# Design review: a minibinder against an OmpR/PhoB-type domain

The target is an OmpR/PhoB-type domain-containing protein from Acidobacteriota.

Target sequence: MPKSYSFGDFTIDLDRGCLVRAGEEVKLRPKVYEALKYLIENNNRLVSKEELIRAIWPASFVTDDSLVQCLVEVRRALGDEAQRCIKTVPRRGYMFIAEVNRVSLPRFDETSPVTLLSRSNQRSYRLP

Starting binder sequence: PSEEEIKEIALRRIKEIYGDLPEEVLDKMRRFMSAKELAEMVEMLKSLSPEELKKLKEKVKKYVDEGEIAEAFLYMYDVYFERKQ

Backbone model:
Amino acid sequence: MPKSYSFGDFTIDLDRGCLVRAGEEVKLRPKVYEALKYLIENNNRLVSKEELIRAIWPASFVTDDSLVQCLVEVRRALGDEAQRCIKTVPRRGYMFIAEVNRVSLPRFDETSPVTLLSRSNQRSYRLP
Amino acid sequence: PSEEEIKEIALRRIKEIYGDLPEEVLDKMRRFMSAKELAEMVEMLKSLSPEELKKLKEKVKKYVDEGEIAEAFLYMYDVYFERKQ
């Protein structure tokens, strides 16, 4: 179970539930954090609007505007890196497109044997 | 000038440059974008060639025709955000 995800100069700290850039916390509302985390966990896969809403609000009913607000706030939090990280794919959904590194051992570099398998660390299946 | 006044100036300019942007999309811009972001959207739109603007309008129209106003807004927001970098 990873303890964090890193991309660019950002880290999602899963234990603390926060986004960090260059050692400084970037404040996110809880739902914004959950949206970003979900996209990162599914990097390089299209995630539909409906899937995101279900993931972020599993026990409640919300409008599209709730998701829009979260996605705008994610982009603002990522600042100059946003375009390298999240893409709206017309008519299909949203995708996290940055390279994501999983950090399982906080004291060591991410040079574990798992690096050889990074292409397959997220199964990509595209069905018709 | 107040933030609201700056936003309304920027929204008027966006309407002028775009020409036929649906009010529903403008309402999303008003709701979700800051005055600074709207001013930057004006500059992004001004920077587009006629062909780039035409392509943007075609994609926005597809979303709007299908009743997907939020997605039309997000598409425009993404174009703005990509180009300001």
């Amino acid at each position: 179970m990873p303890k964090s995800y890193s991309f660019g100069d950002f880290t999602i700290d899963l234990d603390r539930g926060c986004l960090v850039r260059a050692g400084e916390e970037v404040k996110l509302r809880p739902k914004v954090y959950e949206a970003l985390k979900y996209l990162i966990e599914n990097n390089n896969r299209l995630v539909s609007k409906e899937e995101l809403i279900r993931a972020i609000w599993p026990a409640s009913f919300v409008t599209d505007d709730s998701l829009v607000q979260c996605l705008v706030e994610v982009r603002r939090a990522l600042g100059d890196e946003a375009q390298r990280c999240i893409k709206t794919v017309p008519r299909r959904g949203y995708m996290f497109i940055a390279e994501v590194n999983r950090v399982s051992l906080p004291r060591f570099d991410e040079t574990s044997p798992v690096t050889l398998l990074s292409r397959s660390n997220q199964r990509s299946y595209r069905l018709p | 000038p107040s933030e609201e006044e700056i936003k309304e100036i920027a929204l008027r300019r966006i309407k002028e440059i775009y020409g036929d942007l649906p009010e529903e999309v403008l309402d999303k811009m008003r709701r979700f974008m800051s005055a600074k972001e709207l001013a930057e959207m004006v500059e992004m739109l001004k920077s587009l060639s006629p062909e780039e603007l035409k392509k943007l309008k075609e994609k926005v129209k597809k979303y709007v025709d299908e009743g997907e106003i939020a997605e039309a807004f997000l598409y425009m927001y993404d174009v703005y955000f990509e180009r300001k970098q």

All structures and binding effects described here are computational predictions, not laboratory measurements.

## 1. Glu37 to Val

Glu37, in binder helix 3, forms a salt bridge with target Arg76. With Val in its place, the predicted interaction loses much of its strength against the starting design, the incumbent. Val37 makes no lasting contact with the target, probably because a short, uncharged side chain cannot pair with the arginine.

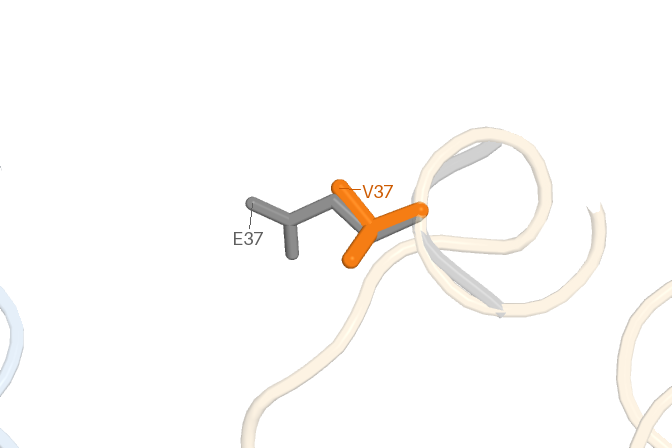
Glu37 to Val, with the old binder overlaid on the new pose, the old side chain gray and the new orange; target residues, blue in other close-ups, are too distant to appear. Only one of the repeated predictions is pictured each time, with dashes for its possible hydrogen bonds; only those that persist from model to model count as bonds in the text.

## 2. Glu37 to Asp

This swap shortens the binder's partner for target Arg76 while keeping its charge. Placed in the incumbent, it shifts predicted binding unfavorably. Asp37 retains the salt bridge, but binder Phe73 loses touch with target Val72. Reach seems to matter alongside charge, and Glu37 stays.

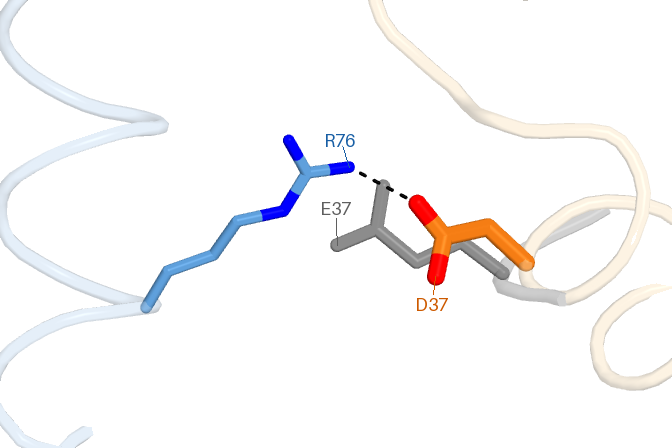
Glu37 to Asp, beside target Arg76.

## 3. Leu74 to Tyr

Leu74, in binder helix 5, rests against target Val68, Leu71 and Tyr94. Given Tyr here, predicted binding rises, and the variant becomes the incumbent.

Tyr74 keeps those contacts, reaches target Val72 and hydrogen-bonds to target Arg75. Elsewhere, binder Glu68 gains a salt bridge with target Lys49, though it also nears the like-charged target Asp64. The larger ring likely fills this hydrophobic patch more completely.

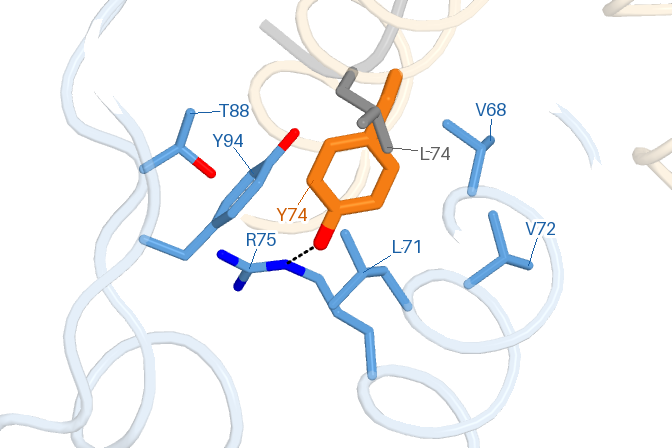
Leu74 to Tyr, among target Val68, Leu71, Val72, Arg75, Thr88 and Tyr94.

## 4. Tyr77 to Phe

Tyr77, a turn further along binder helix 5, lies against target Val72 and Arg75. Swapping it for Phe is predicted to render the binder more potent at binding, and the change is carried forward.

Phe77 touches the same residues, so its contacts do not explain the gain. Possibly the hydroxyl costs energy to bury without finding a partner.

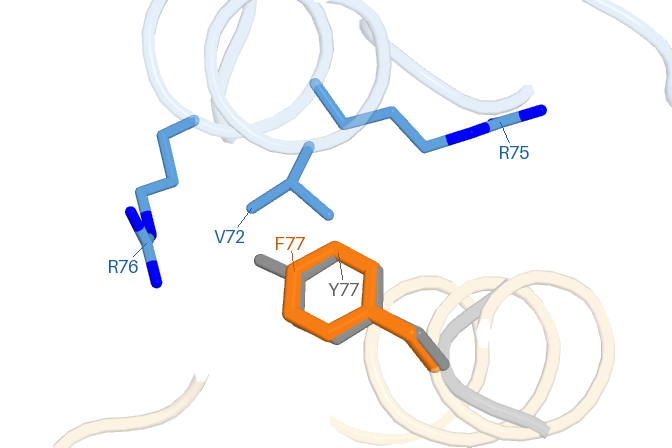
Tyr77 to Phe, with target Val72, Arg75 and Arg76.

## 5. Ala39 to Lys and Phe81 to Gln

Ala39, in binder helix 3, has no regular target partner, while Phe81 in helix 5 covers target Arg75, Arg76, Gly79 and Ala82. In the presence of both swaps, modelled binding appears greatly diminished.

Lys39 also finds no partner, and Gln81 only grazes the arginines. Losing the ring's broad surface is a plausible cause, but this variant cannot separate the swaps.

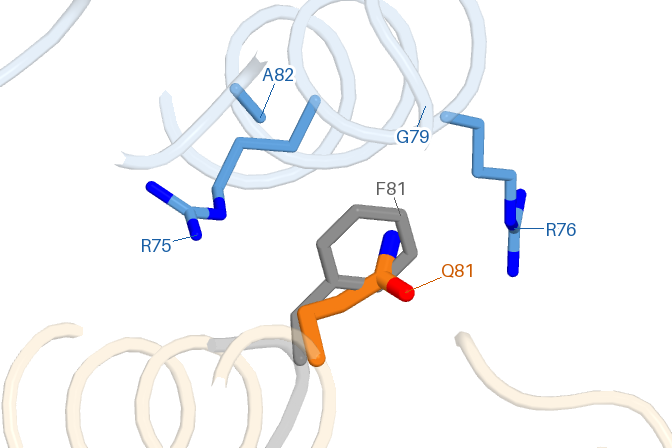
Phe81 to Gln, with target Arg75, Arg76, Gly79 and Ala82.

## 6. Lys28 to Met

Lys28, in binder helix 2, leans on target Asp65 and forms a salt bridge with it. The Met variant's computed interaction loses considerable strength against the incumbent.

Met28 still touches Asp65, but without a charge pair, and binder Arg31 and Phe32 lose their packing against that residue. The swap apparently gives up a salt bridge and gains nothing in return.

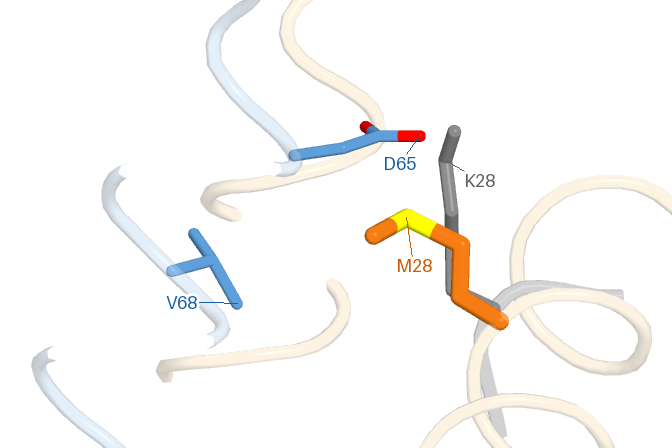
Lys28 to Met, near target Asp65 and Val68.

## 7. Phe32 to Ile and Glu68 to Trp

Phe32, in binder helix 2, contacts target Asp65, Val68 and Gln69, and its backbone hydrogen-bonds to target Arg76. The binder's loop residue Glu68 pairs with target Lys49. Introduced together, the swaps shift predicted binding sharply for the worse.

Ile32 keeps the backbone bond and target Val68 but trades Asp65 and Gln69 for Val72. Trp68 lies against target Arg91 and Arg92, with the salt bridge gone. Either change could be responsible.

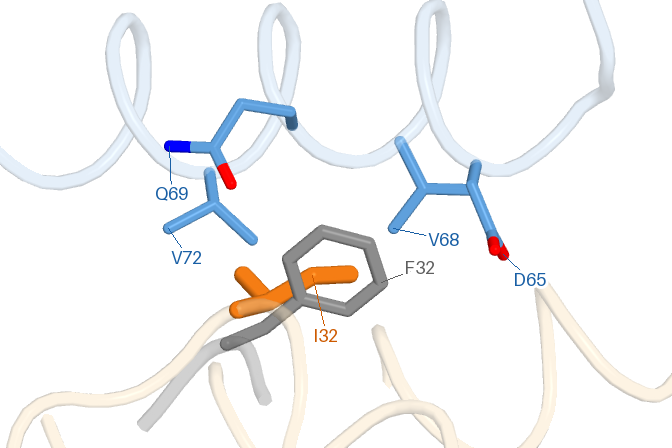
Phe32 to Ile, with target Asp65, Val68, Gln69 and Val72.

## 8. Leu48 to Met and Ala70 to His

Leu48 sits in a binder loop without sustained target contact, and Ala70 in helix 5 touches target Asp64. Given these swaps, predicted binding drops steeply.

Met48 remains uninvolved, while His70 hydrogen-bonds to target Lys49 and Asp64. Binder Tyr63, however, loses its bond to the backbone of target Arg91. The bulkier histidine may displace its neighbors, although an effect of Met48 cannot be excluded.

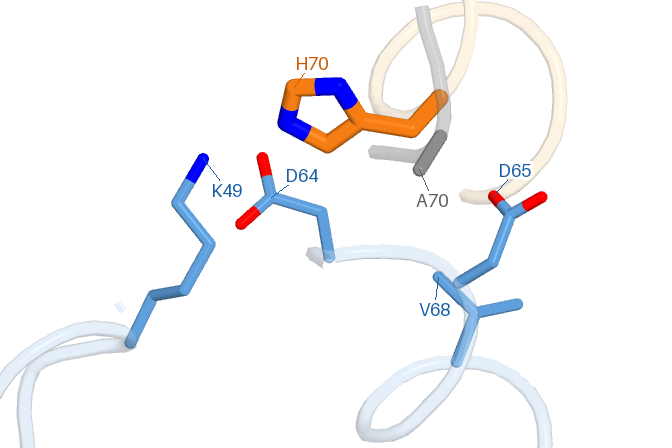
Ala70 to His, with target Lys49, Asp64, Asp65 and Val68.

## 9. Lys28 to Tyr and Arg31 to Lys

Lys28 and Arg31, in binder helix 2, both form salt bridges with target Asp65. The paired swaps are predicted to leave the binder far less potent at binding.

Tyr28 hydrogen-bonds to Asp65 and Lys31 keeps a salt bridge, but binder Tyr74 loses target Val68 and binder Glu68 loses target Lys49. An altered grip on Asp65 may unsettle the wider interface, with neither swap's share established.

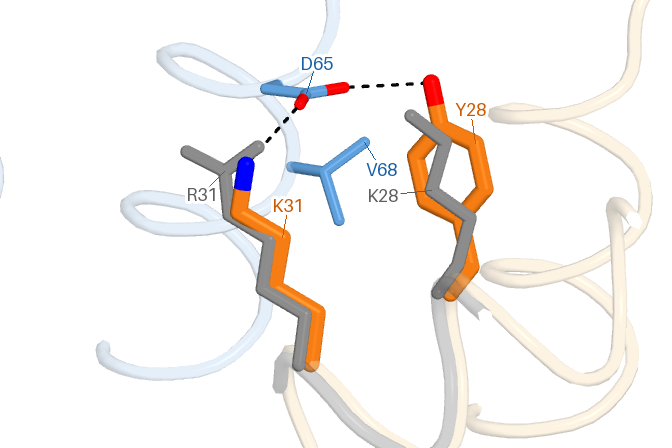
Lys28 to Tyr and Arg31 to Lys, beside target Asp65 and Val68.

## 10. Phe81 to Gln

Here the only change is to binder Phe81, whose ring spans target Arg75, Arg76, Gly79 and Ala82. With Gln present, computed binding appears much weaker.

Gln81 merely brushes target Arg75 and Gln83, and binder Tyr74 loses its hydrogen bond to Arg75. This swap alone is enough to harm the incumbent, probably through lost packing.

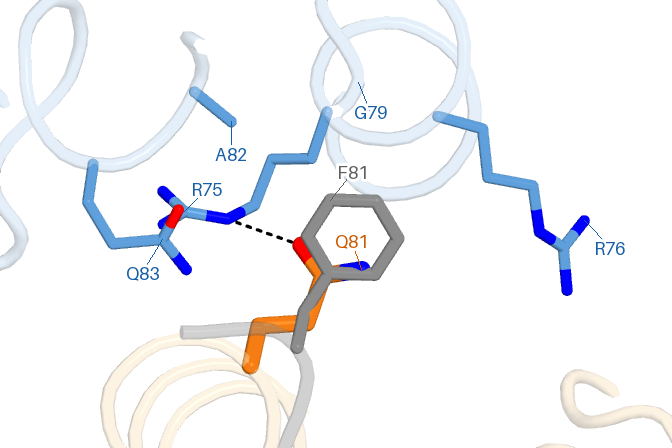
Phe81 to Gln, with target Arg75, Arg76, Gly79, Ala82 and Gln83.

## 11. Tyr63 to His and Phe81 to Leu

Tyr63, in binder helix 4, sits against target Pro90 and Arg91 and hydrogen-bonds to the latter's backbone. Binder Phe81 covers the patch around target Gly79. The double variant's predicted interaction is far weaker than the incumbent's.

The binder cannot be placed reliably, so its new contacts are unknown. Shrinking both aromatic residues may remove too much support.

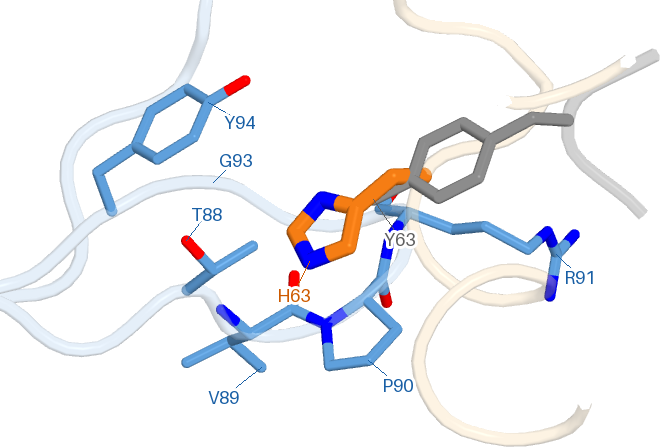
Tyr63 to His, overlaid on the earlier design's pose, with target Thr88, Val89, Pro90, Arg91, Gly93 and Tyr94.

## 12. Gln85 to Asp

Gln85, at the binder's C-terminus, touches target Asp80 and hydrogen-bonds to its backbone. Asp, placed here in the incumbent, brings a large unfavorable shift in predicted binding.

Asp85 fails to settle on the target, and contacts rearrange around binder Tyr63 and Glu68. The shorter, acidic side chain may be repelled by target Asp80.

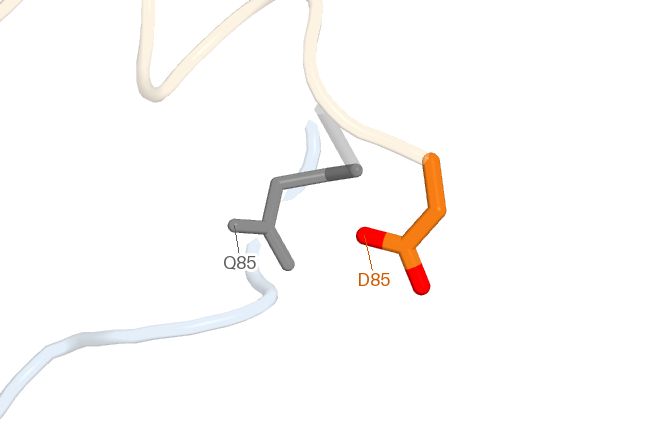
Gln85 to Asp, with the old binder overlaid on the new pose and no target residue near enough to draw.

## 13. Lys28 to Phe and Phe81 to Gln

Binder Lys28 pairs with target Asp65, while binder Phe81 lies over target Arg75, Arg76, Gly79 and Ala82. Given both swaps, predicted binding rises, and this variant becomes the incumbent.

Phe28 settles against target Val68. Gln81 now hydrogen-bonds to the backbones of target Arg75 and Gly79. Binder Tyr63 moves to target Thr88, and binder Glu68 takes over the backbone bond to target Arg91.

Only Phe28 distinguishes this design from variant 10, so it helps when Gln81 is present; its effect alongside Phe81 is untested. Unlike Met or Tyr at position 28, it gains a hydrophobic contact with Val68, which may repay the lost salt bridge and favor a pose that suits Gln81.

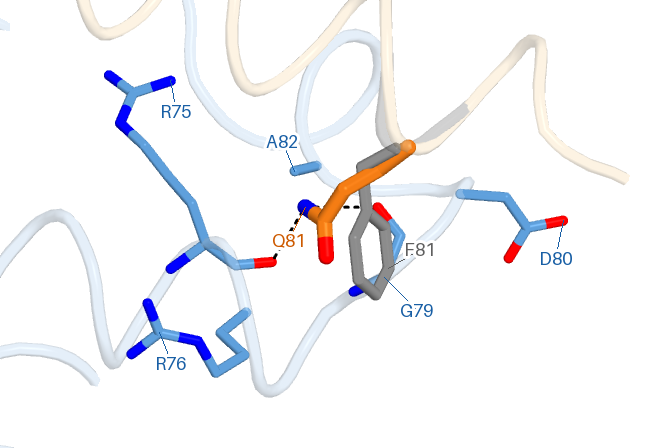
Phe81 to Gln, with the old binder overlaid on the new pose, near target Arg75, Arg76, Gly79, Asp80 and Ala82.

## 14. Phe77 to Leu

Binder Phe77 now contacts target Val72, Arg75 and Arg76. Leu is expected to render the binder much less potent at binding. It retains Val72 and Arg75 but misses Arg76, suggesting that a flat ring covers this surface better than a smaller, branched side chain.

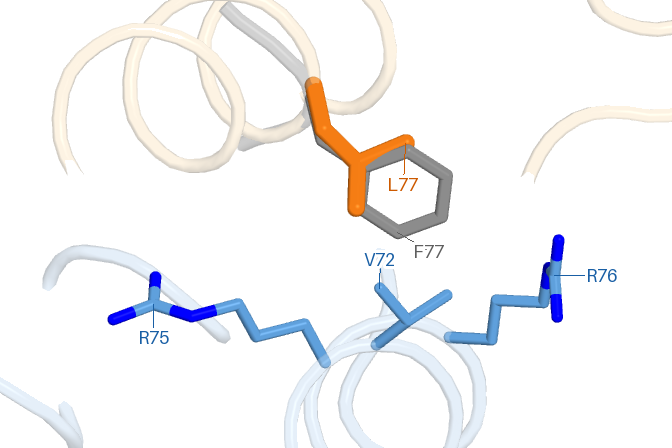
Phe77 to Leu, with target Val72, Arg75 and Arg76.

## 15. Asp78 to Asn

Asp78, in binder helix 5, forms a salt bridge with target Arg75 and touches target Ala82 and Gln83. In the presence of Asn, modelled binding appears strongly diminished.

Asn78 still touches and hydrogen-bonds to Arg75 but loses the other partners. Since the side chains are similar in size, the missing charge is the likely cause.

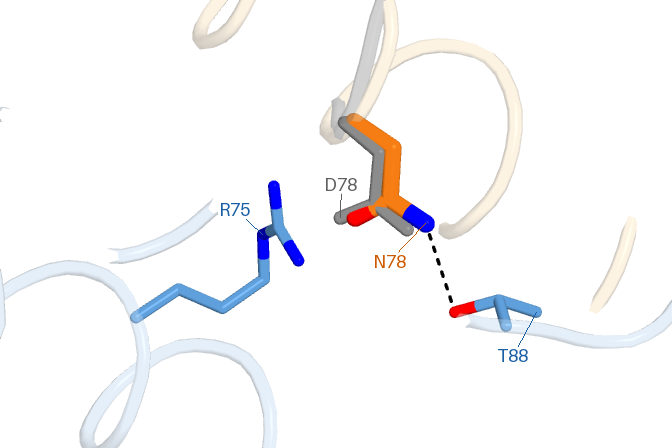
Asp78 to Asn, with the old binder overlaid on the new pose, beside target Arg75 and Thr88.

## 16. Tyr74 to Leu

This swap restores the binder's original residue where Tyr74 meets target Val68, Leu71, Arg75 and Tyr94. The predicted interaction loses a great deal of strength against the incumbent.

Leu74 reaches target Leu71, Val72 and Arg75, but not Val68 or Tyr94. The incumbent's Tyr74 no longer hydrogen-bonds to Arg75, so its advantage probably lies in the ring's coverage.

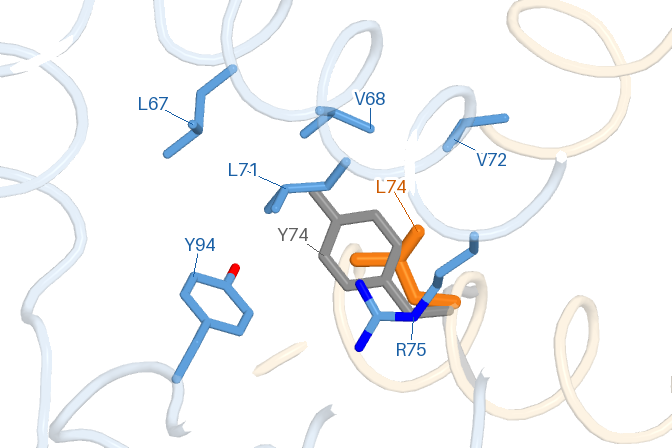
Tyr74 to Leu, among target Leu67, Val68, Leu71, Val72, Arg75 and Tyr94.

## 17. Asp78 to Tyr

A large, neutral ring replaces binder Asp78, the charge partner of target Arg75. Placed in the incumbent, it shifts predicted binding very unfavorably.

Tyr78 touches only target Gln83, and binder Glu71 loses its salt bridge to target Lys49 and its hydrogen bond to target Tyr94. As with Asn, lost charge likely matters, perhaps compounded by bulk.

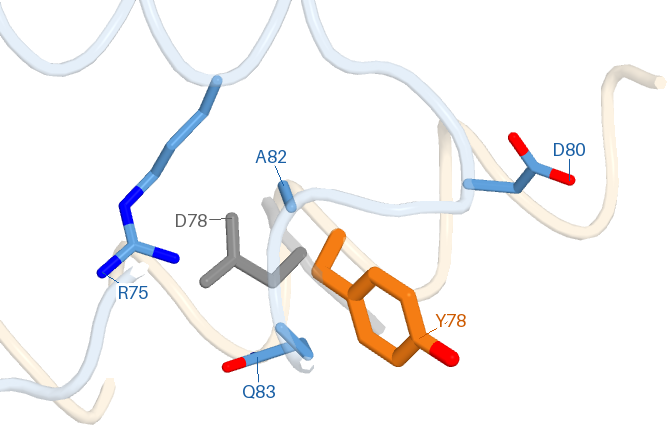
Asp78 to Tyr, with target Arg75, Asp80, Ala82 and Gln83.

## The resulting design

Variant 13 is the best overall, with far better predicted binding than the start and a confidently modelled interface. It carries Lys28 to Phe, Leu74 to Tyr, Tyr77 to Phe and Phe81 to Gln.

Final binder sequence: PSEEEIKEIALRRIKEIYGDLPEEVLDFMRRFMSAKELAEMVEMLKSLSPEELKKLKEKVKKYVDEGEIAEAFYYMFDVYQERKQ

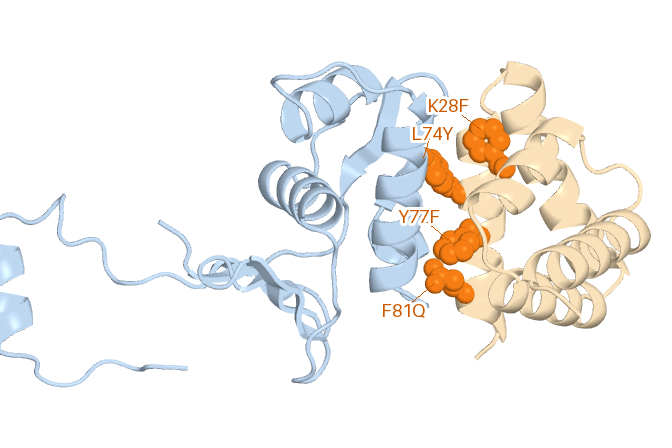
The final complex, with the target pale blue, the binder pale orange and the side chains that differ from the start as orange spheres.

## What this target wants

The predictions favor aromatic coverage of the target surface formed by Val68, Leu71, Val72, Arg75 and Tyr94, with Tyr at binder position 74 and Phe at 77. Around it, they favor acids facing the target's arginines: binder Glu37 for Arg76 and binder Asp78 for Arg75. Binder Arg31, Phe32, Tyr63 and Glu71 also support the modelled interface, though none is tested alone.

Binder positions 28 and 81 are best considered together, since Gln81 is favored with Phe28 but costly with Lys28. The predictions argue against Leu at binder position 74 or 77, neutralizing 37 or 78, shortening Glu37, placing Asp at 85, and giving up the Lys28 salt bridge without a compensating contact.